# Minibinder variants against a Nocardia anti-sigma factor antagonist

The target was an anti-sigma factor antagonist from Nocardia.

Target sequence: MSSESAPRALEVEVRSAEGTVVVTVHGEIDMASAPRLQSALDEALRDTPAAVVVDMSNVGFLGSAGLSVLLAASEATGSGGLRVVPSDAARRPIEVTALDRLLTVCDSVEAALAVDETQAPS

Starting binder sequence: SPKNKRLFQKAKDLYEELLAKPDDSPEKIEAKFYAEDFIDVIEDMRARGSPRLEEYLEIVIELLEEEVAQ

All structures and binding effects were predicted by computation, and none was measured experimentally.

## The interface edges and the loop after helix 2

The first mutant had leucine in place of binder Ala31, lysine in place of Pro51 and tyrosine in place of Ile59. Following these changes, predicted binding was enhanced, and this mutant became the reference, the design on which further changes were made and judged. Tyr59 in helix 3 kept the contact with target Arg101 and added Leu102. Leu31 in helix 2 grazed target Val96, while loop residue 51 lost a marginal contact with target Glu75. No single change could be credited.

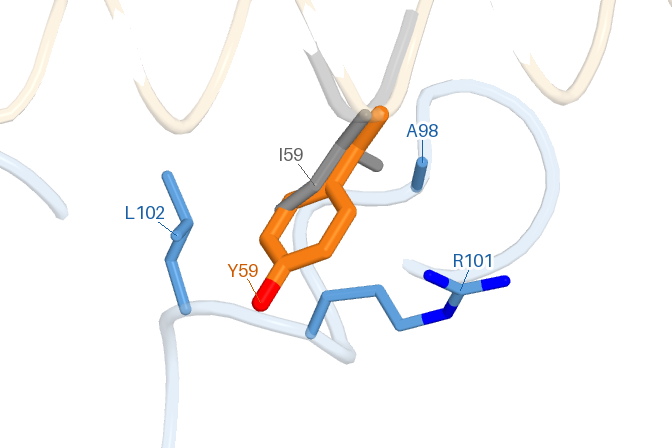
Tyrosine (orange) in place of binder Ile59 (gray), with target Ala98, Arg101 and Leu102 in blue. The close-ups each come from a single predicted structure, whose polar contacts are dashed; the discussion ignores those that don't recur across predictions.

Versus the reference, a mutant with asparagine in place of Glu30 and histidine in place of Glu55 was predicted to bind about equally well and was not kept. Asn30 replaced a salt bridge to target Arg92 with a hydrogen bond, and His55 lost contact with target Leu102. New hydrogen bonds from binder Arg52 to target Leu71 and Ser74 may have compensated.

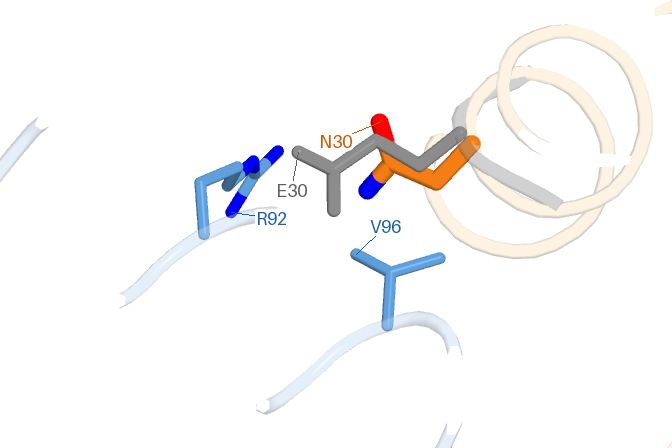
Asparagine in place of binder Glu30, with target Arg92 and Val96.

Isoleucine in place of Leu31, glutamate in place of Ser50 and tyrosine in place of Arg52 together greatly reduced predicted affinity. Ser50 had hydrogen-bonded to target Glu75, whereas Glu50 set a negative charge beside it, a plausible source of repulsion. Tyr52 still lay against target Leu102 but lost the hydrogen bond to its backbone, and Ile31 made no stable contact.

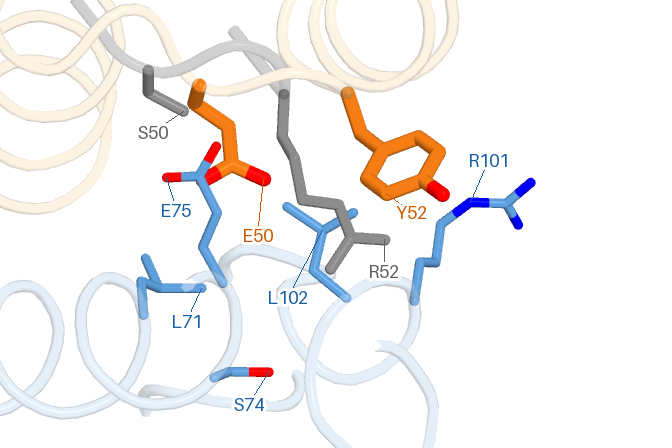
Tyrosine and glutamate in place of binder Arg52 and Ser50, respectively, with target Glu75 and Leu102.

## The face of helix 2 and its neighbours

Following the introduction of tyrosine in place of Met45 and valine in place of Glu55, modelled binding was sharply reduced. The old side chains had rested on target Leu71 and Leu102, respectively, and neither replacement held a contact. Binder Val41 also lost target Leu99, and binder Arg48 lost its salt bridge to target Glu75, suggesting that a rigid ring fitted poorly where flexible methionine had lain.

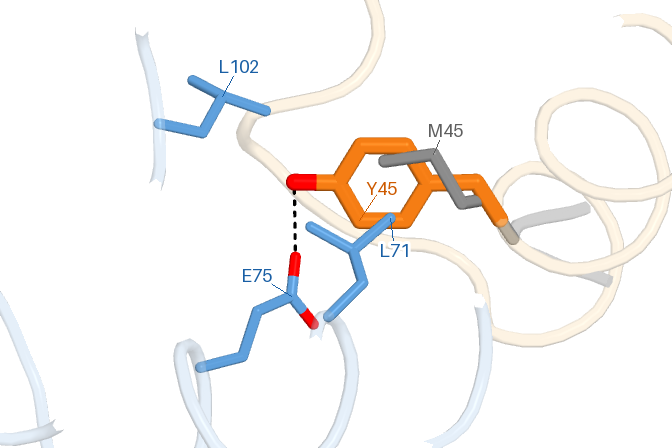
Tyrosine in place of binder Met45, with target Leu71, Glu75 and Leu102.

Compared with the reference, a mutant with isoleucine in place of Tyr34, threonine in place of Val41 and valine in place of Arg52 was predicted to bind far worse. It could not be placed reliably on the target, so its contacts were unknown. Tyr34 had covered target Pro93 and Val96, and Val41 had met target Leu67 and Leu99. Losing the ring and adding a hydroxyl may have weakened both nonpolar patches.

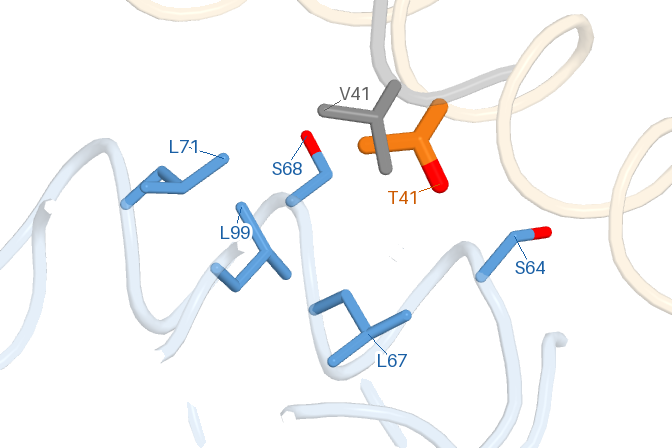
Threonine in place of binder Val41, with target Leu67, Leu71 and Leu99.

Valine in place of Leu31, combined with leucine in place of Asp37, greatly lowered computed affinity. Asp37 had touched only target Ser64, whereas Leu37 also reached target Leu67, Pro93 and Thr97. Binder residues 30 and 31 both lost touch with target Val96. The contacts did not explain so large a decline, but added hydrophobic contact evidently did not guarantee a gain.

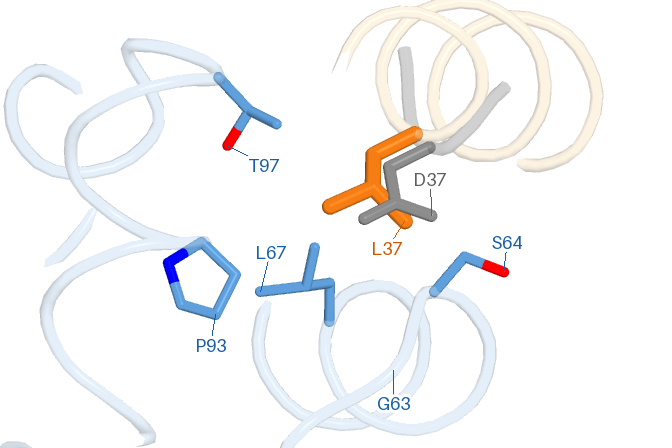
Leucine in place of binder Asp37, with target Ser64, Leu67, Pro93 and Thr97.

With leucine in place of Asp40, valine in place of Asp44 and lysine in place of Arg52, predicted binding was much weaker. Leu40 and Val44 stayed against target Ser64 and Ser68, but the hydrogen bond to Ser64 disappeared. Target Glu75 also lost its contact with binder residue 52 and its salt bridge with binder Arg48. The two serines may favor polar partners, although the effects were not separated.

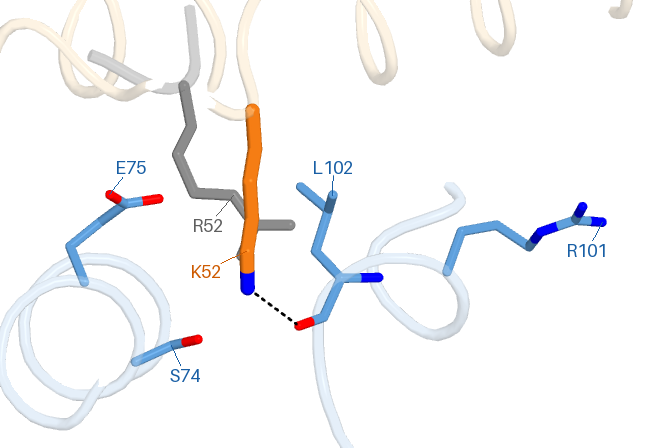
Lysine in place of binder Arg52, with target Glu75 and Leu102.

Versus the reference, the mutant with lysine in place of Glu36 and methionine in place of Phe38 was predicted to bind better, and it became the new reference. Residue 36 had no stable target contact in either form, and Met38 lay against target Thr97 as phenylalanine had. The contacts therefore left the gain unexplained. A more adaptable side chain at 38 or the charge reversal at 36 could have contributed.

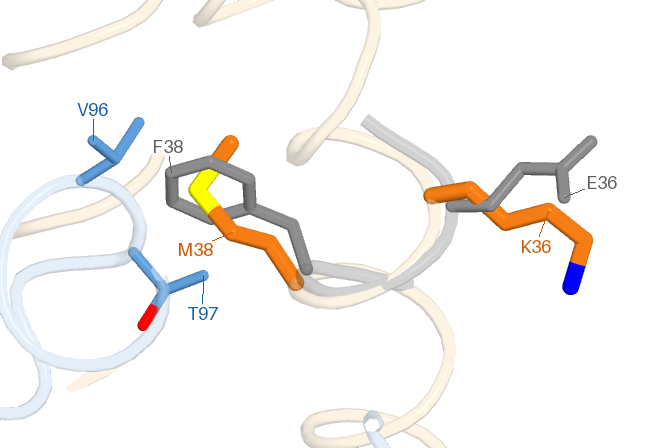
Methionine and lysine in place of binder Phe38 and Glu36, respectively, with target Val96 and Thr97.

Isoleucine in place of Glu30, together with histidine in place of Arg52, was roughly neutral for predicted affinity, and the reference was retained. Ile30 touched target Arg92 and Val96 without a salt bridge. His52 stayed beside target Glu75 but gave up target Leu102. Neither lost interaction appeared essential.

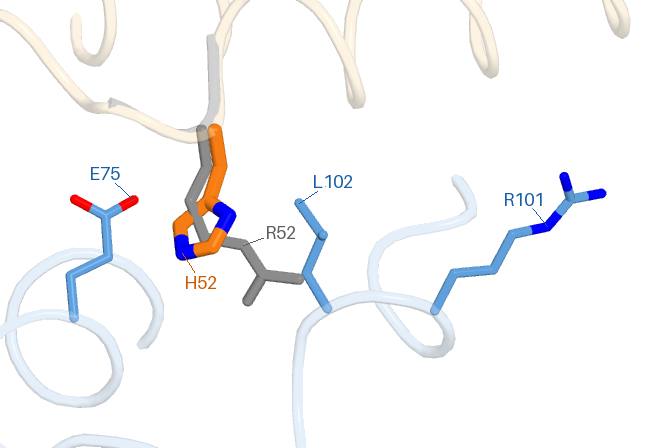
Histidine in place of binder Arg52, with target Glu75, Arg101 and Leu102.

Following the introduction of alanine in place of Glu30, leucine in place of Tyr34 and histidine in place of Arg48, computed binding fell steeply. No dependable arrangement of the complex emerged. The original residues had provided salt bridges to target Arg92 and Glu75 and an aromatic cover for target Pro93 and Val96. Because Glu30 had been replaceable, the changes at 34 and 48 were the likelier causes.

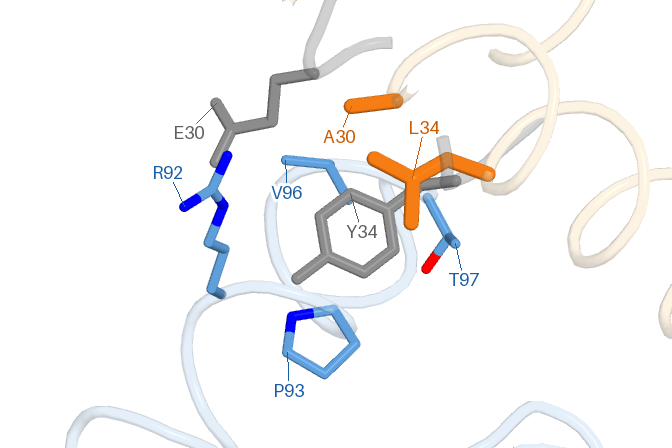
Leucine and alanine in place of binder Tyr34 and Glu30, respectively, with target Arg92, Pro93 and Val96.

Relative to the reference, a mutant with tyrosine in place of Glu30 and histidine in place of Val41 was expected to bind far worse. Tyr30 made contacts like those of the tolerated isoleucine. His41 left target Leu99 for Leu71 and Ser68, while binder Asp40 and Asp44 lost their serine partners. The larger, more polar ring probably fitted the valine's hydrophobic site poorly and disturbed its neighbours.

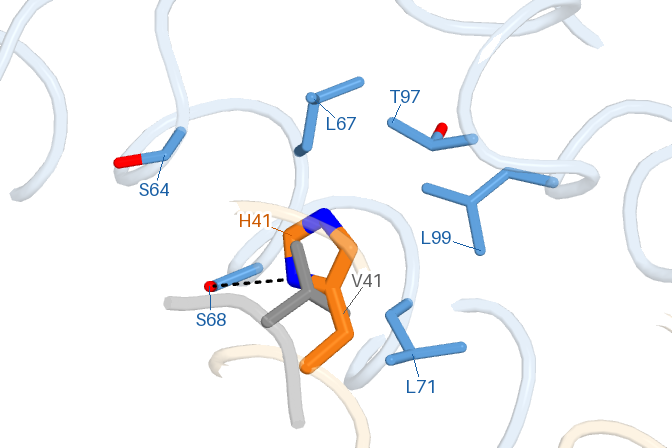
Histidine in place of binder Val41, with target Leu67, Ser68, Leu71 and Leu99.

## The loop and helix 3

Lysine in place of Ser50, paired with aspartate in place of Glu62, strongly reduced modelled affinity. Lys50 lay against target Ala72 and Glu75 without serine's hydrogen bond, and the shorter Asp62 lost a salt bridge to target Arg101. The loop gained backbone hydrogen bonds to target Glu75, but helix 2 lost contacts with target Ala72, Val96 and Leu99. A complementary charge at 50 was apparently not enough to offset these losses.

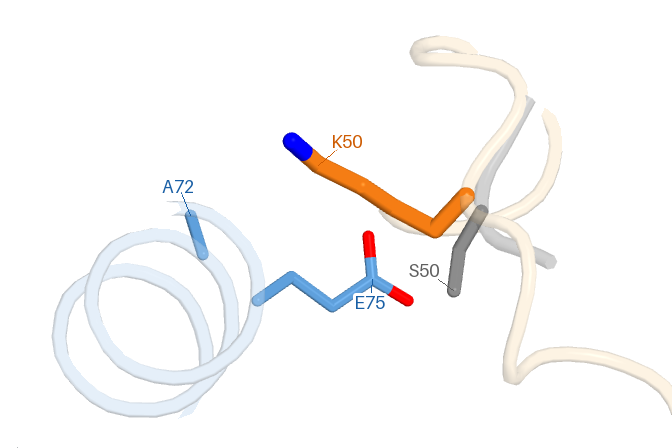
Lysine in place of binder Ser50, with target Ala72 and Glu75.

With alanine in place of Tyr56 and glutamine in place of Glu62, predicted binding was reduced. Tyr56 had hydrogen-bonded to the backbone of target Thr97 and nestled against Leu99 and Leu102, whereas alanine only brushed the last of these. Gln62 lost the salt bridge to target Arg101. Removing a side chain that served both polar and nonpolar partners was a likely cost, though it was not tested alone.

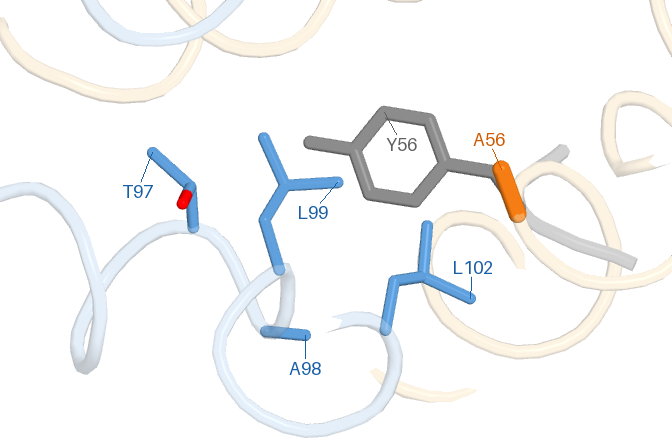
Alanine in place of binder Tyr56, with target Thr97, Leu99 and Leu102.

Versus the reference, a mutant with alanine in place of Leu31 and isoleucine in place of Tyr59 was predicted to bind better, and it became the reference. Both changes restored starting residues. Ala31 made no stable contact, and Ile59 kept target Arg101 but not Leu102, while binder Tyr34 gained target Thr97. The smaller residues may have let helix 2 settle better. The first mutant's gain might thus have come from Lys51, although the surrounding sequence differed.

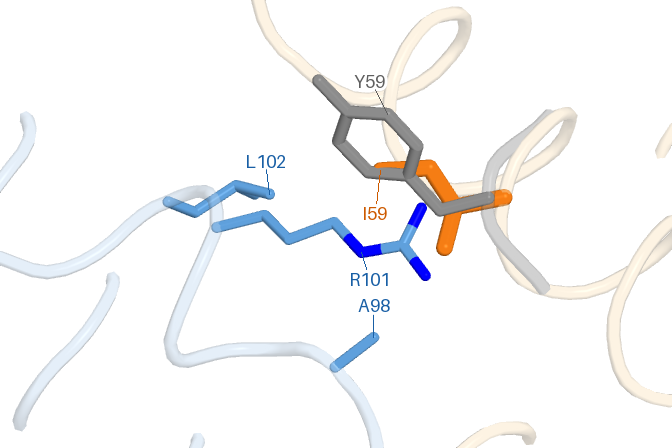
Isoleucine in place of binder Tyr59, with target Ala98, Arg101 and Leu102.

## The first half of helix 2 and outlying positions

Proline in place of Glu30, along with aspartate in place of Glu55, lowered predicted affinity. Pro30 touched target Val96, but target Arg92 lost both its salt bridge and its contact with binder Tyr34. Asp55 gave up a faint contact with target Leu102. Since other replacements at 30 had been tolerated, proline's tendency to distort helices was a more plausible cause than the missing charge.

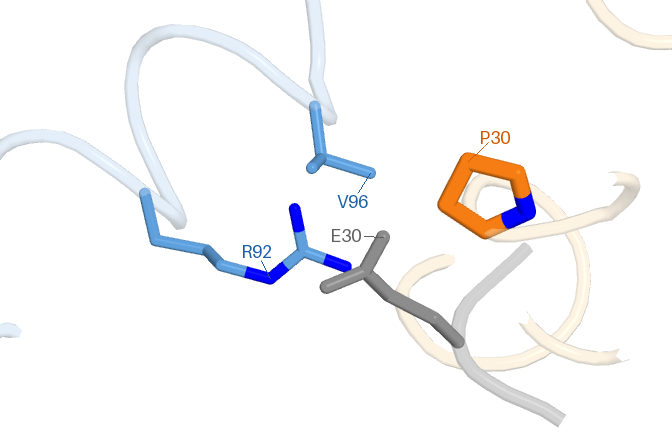
Proline in place of binder Glu30, with the old binder laid onto the new pose beside target Arg92 and Val96.

Following the introduction of threonine in place of Glu30 and glutamate in place of Arg52, modelled binding was essentially unaltered, and the reference stood. Thr30 only skimmed target Arg92. Glu52 lost target Leu102 and sat near the like-charged target Glu75. Any repulsion seemed tolerable here, so an acid near Glu75 was not always costly.

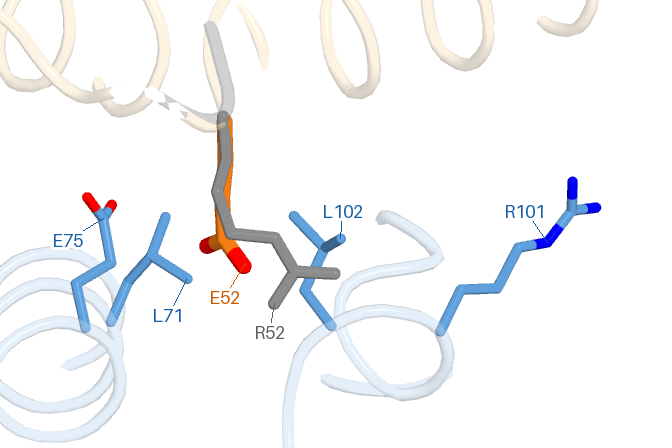
Glutamate in place of binder Arg52, with target Glu75 and Leu102.

Compared with the reference, a mutant with glutamate in place of Pro22 and isoleucine in place of Asp37 was predicted to bind about as well and was not adopted. Loop residue 22 made no stable target contact before or after. Ile37 kept target Ser64 and added Thr97, so extra nonpolar contact at this position again brought no evident benefit.

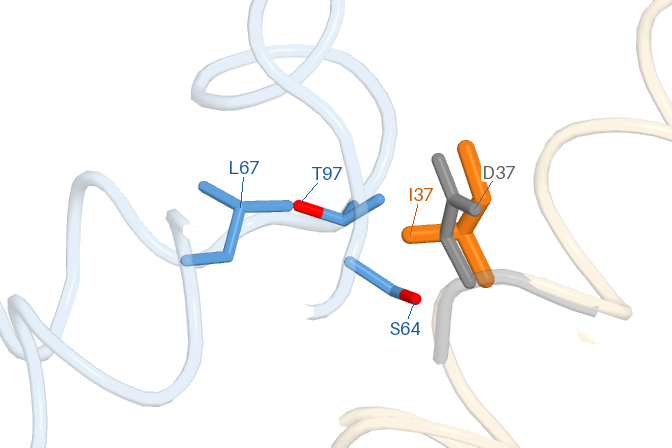
Isoleucine in place of binder Asp37, with target Ser64, Leu67 and Thr97.

Tryptophan in place of Tyr34, together with glutamate in place of Leu63, reduced computed affinity. Tyrosine had spanned target Arg92, Pro93, Val96 and Thr97, but tryptophan retained only Val96. In helix 3, Glu63 lost leucine's light contacts with target Val96 and Thr97. Either a poorly fitting larger ring or a new charge beside this patch could have been responsible.

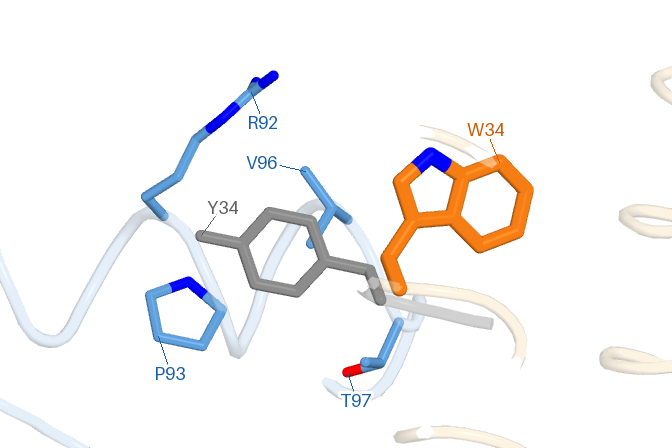
Tryptophan in place of binder Tyr34, with target Arg92, Pro93, Val96 and Thr97.

With asparagine in place of Pro2 and alanine in place of Asp37, predicted binding was about the same, and neither change was kept. Residue 2, in helix 1, had no stable target contact in either form. Ala37 made only glancing contact with target Ser64 and Thr97, suggesting that the aspartate had contributed little.

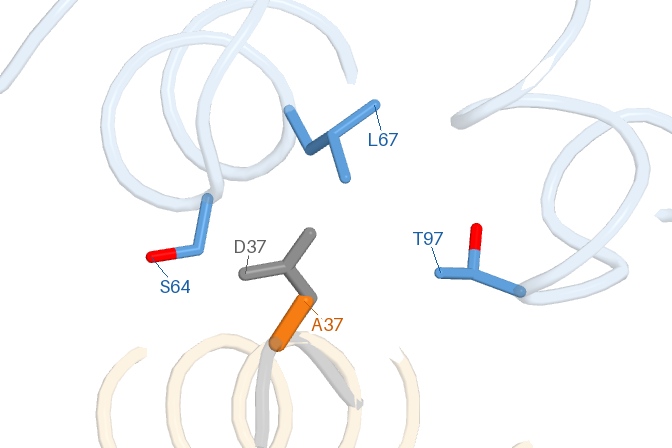
Alanine in place of binder Asp37, with target Ser64, Leu67 and Thr97.

## The interface as a whole

The best design carried lysine in place of Glu36, methionine in place of Phe38 and lysine in place of Pro51. It was predicted to bind far better than the starting binder, and its interface was modelled with confidence.

Final binder sequence: SPKNKRLFQKAKDLYEELLAKPDDSPEKIEAKFYAKDMIDVIEDMRARGSKRLEEYLEIVIELLEEEVAQ

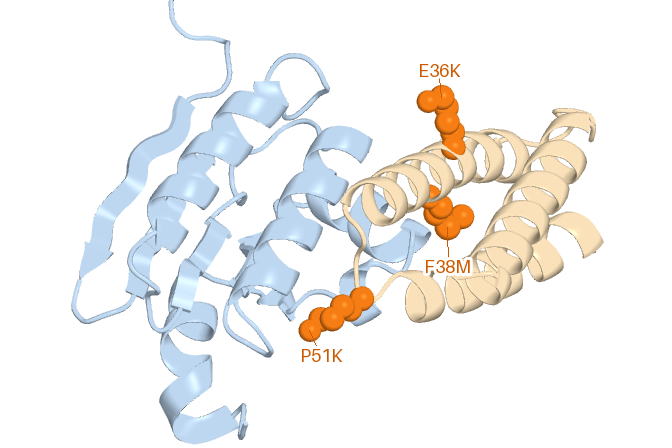
The final complex, with the target pale blue, the binder pale orange and side chains that differ from the start as orange spheres.

The predictions favored a hydrophobic centre of modestly sized side chains on helix 2: Val41 against target Leu67 and Leu99, Met45 against target Leu71, and Met38 against target Thr97. Two tyrosines completed it, with Tyr34 covering the target patch around Pro93 and Val96, and Tyr56 meeting target Leu99, Leu102 and the Thr97 backbone. Around this centre, the favored residues were polar: Asp40 and Asp44 facing target Ser64 and Ser68, and cationic Arg48 with small, hydrogen-bonding Ser50 at target Glu75. Alanine at 31 with isoleucine at 59 was preferred to the bulkier pair, while binder positions 30, 37 and 52 each accepted several kinds of side chain.

Because every mutant combined changes, the case against any single residue remained an inference. With that limit, the predictions favored avoiding rings at binder positions 41 and 45, replacement of Tyr34 or Tyr56, nonpolar residues at 40 and 44, long charged side chains at 50, and proline within helix 2.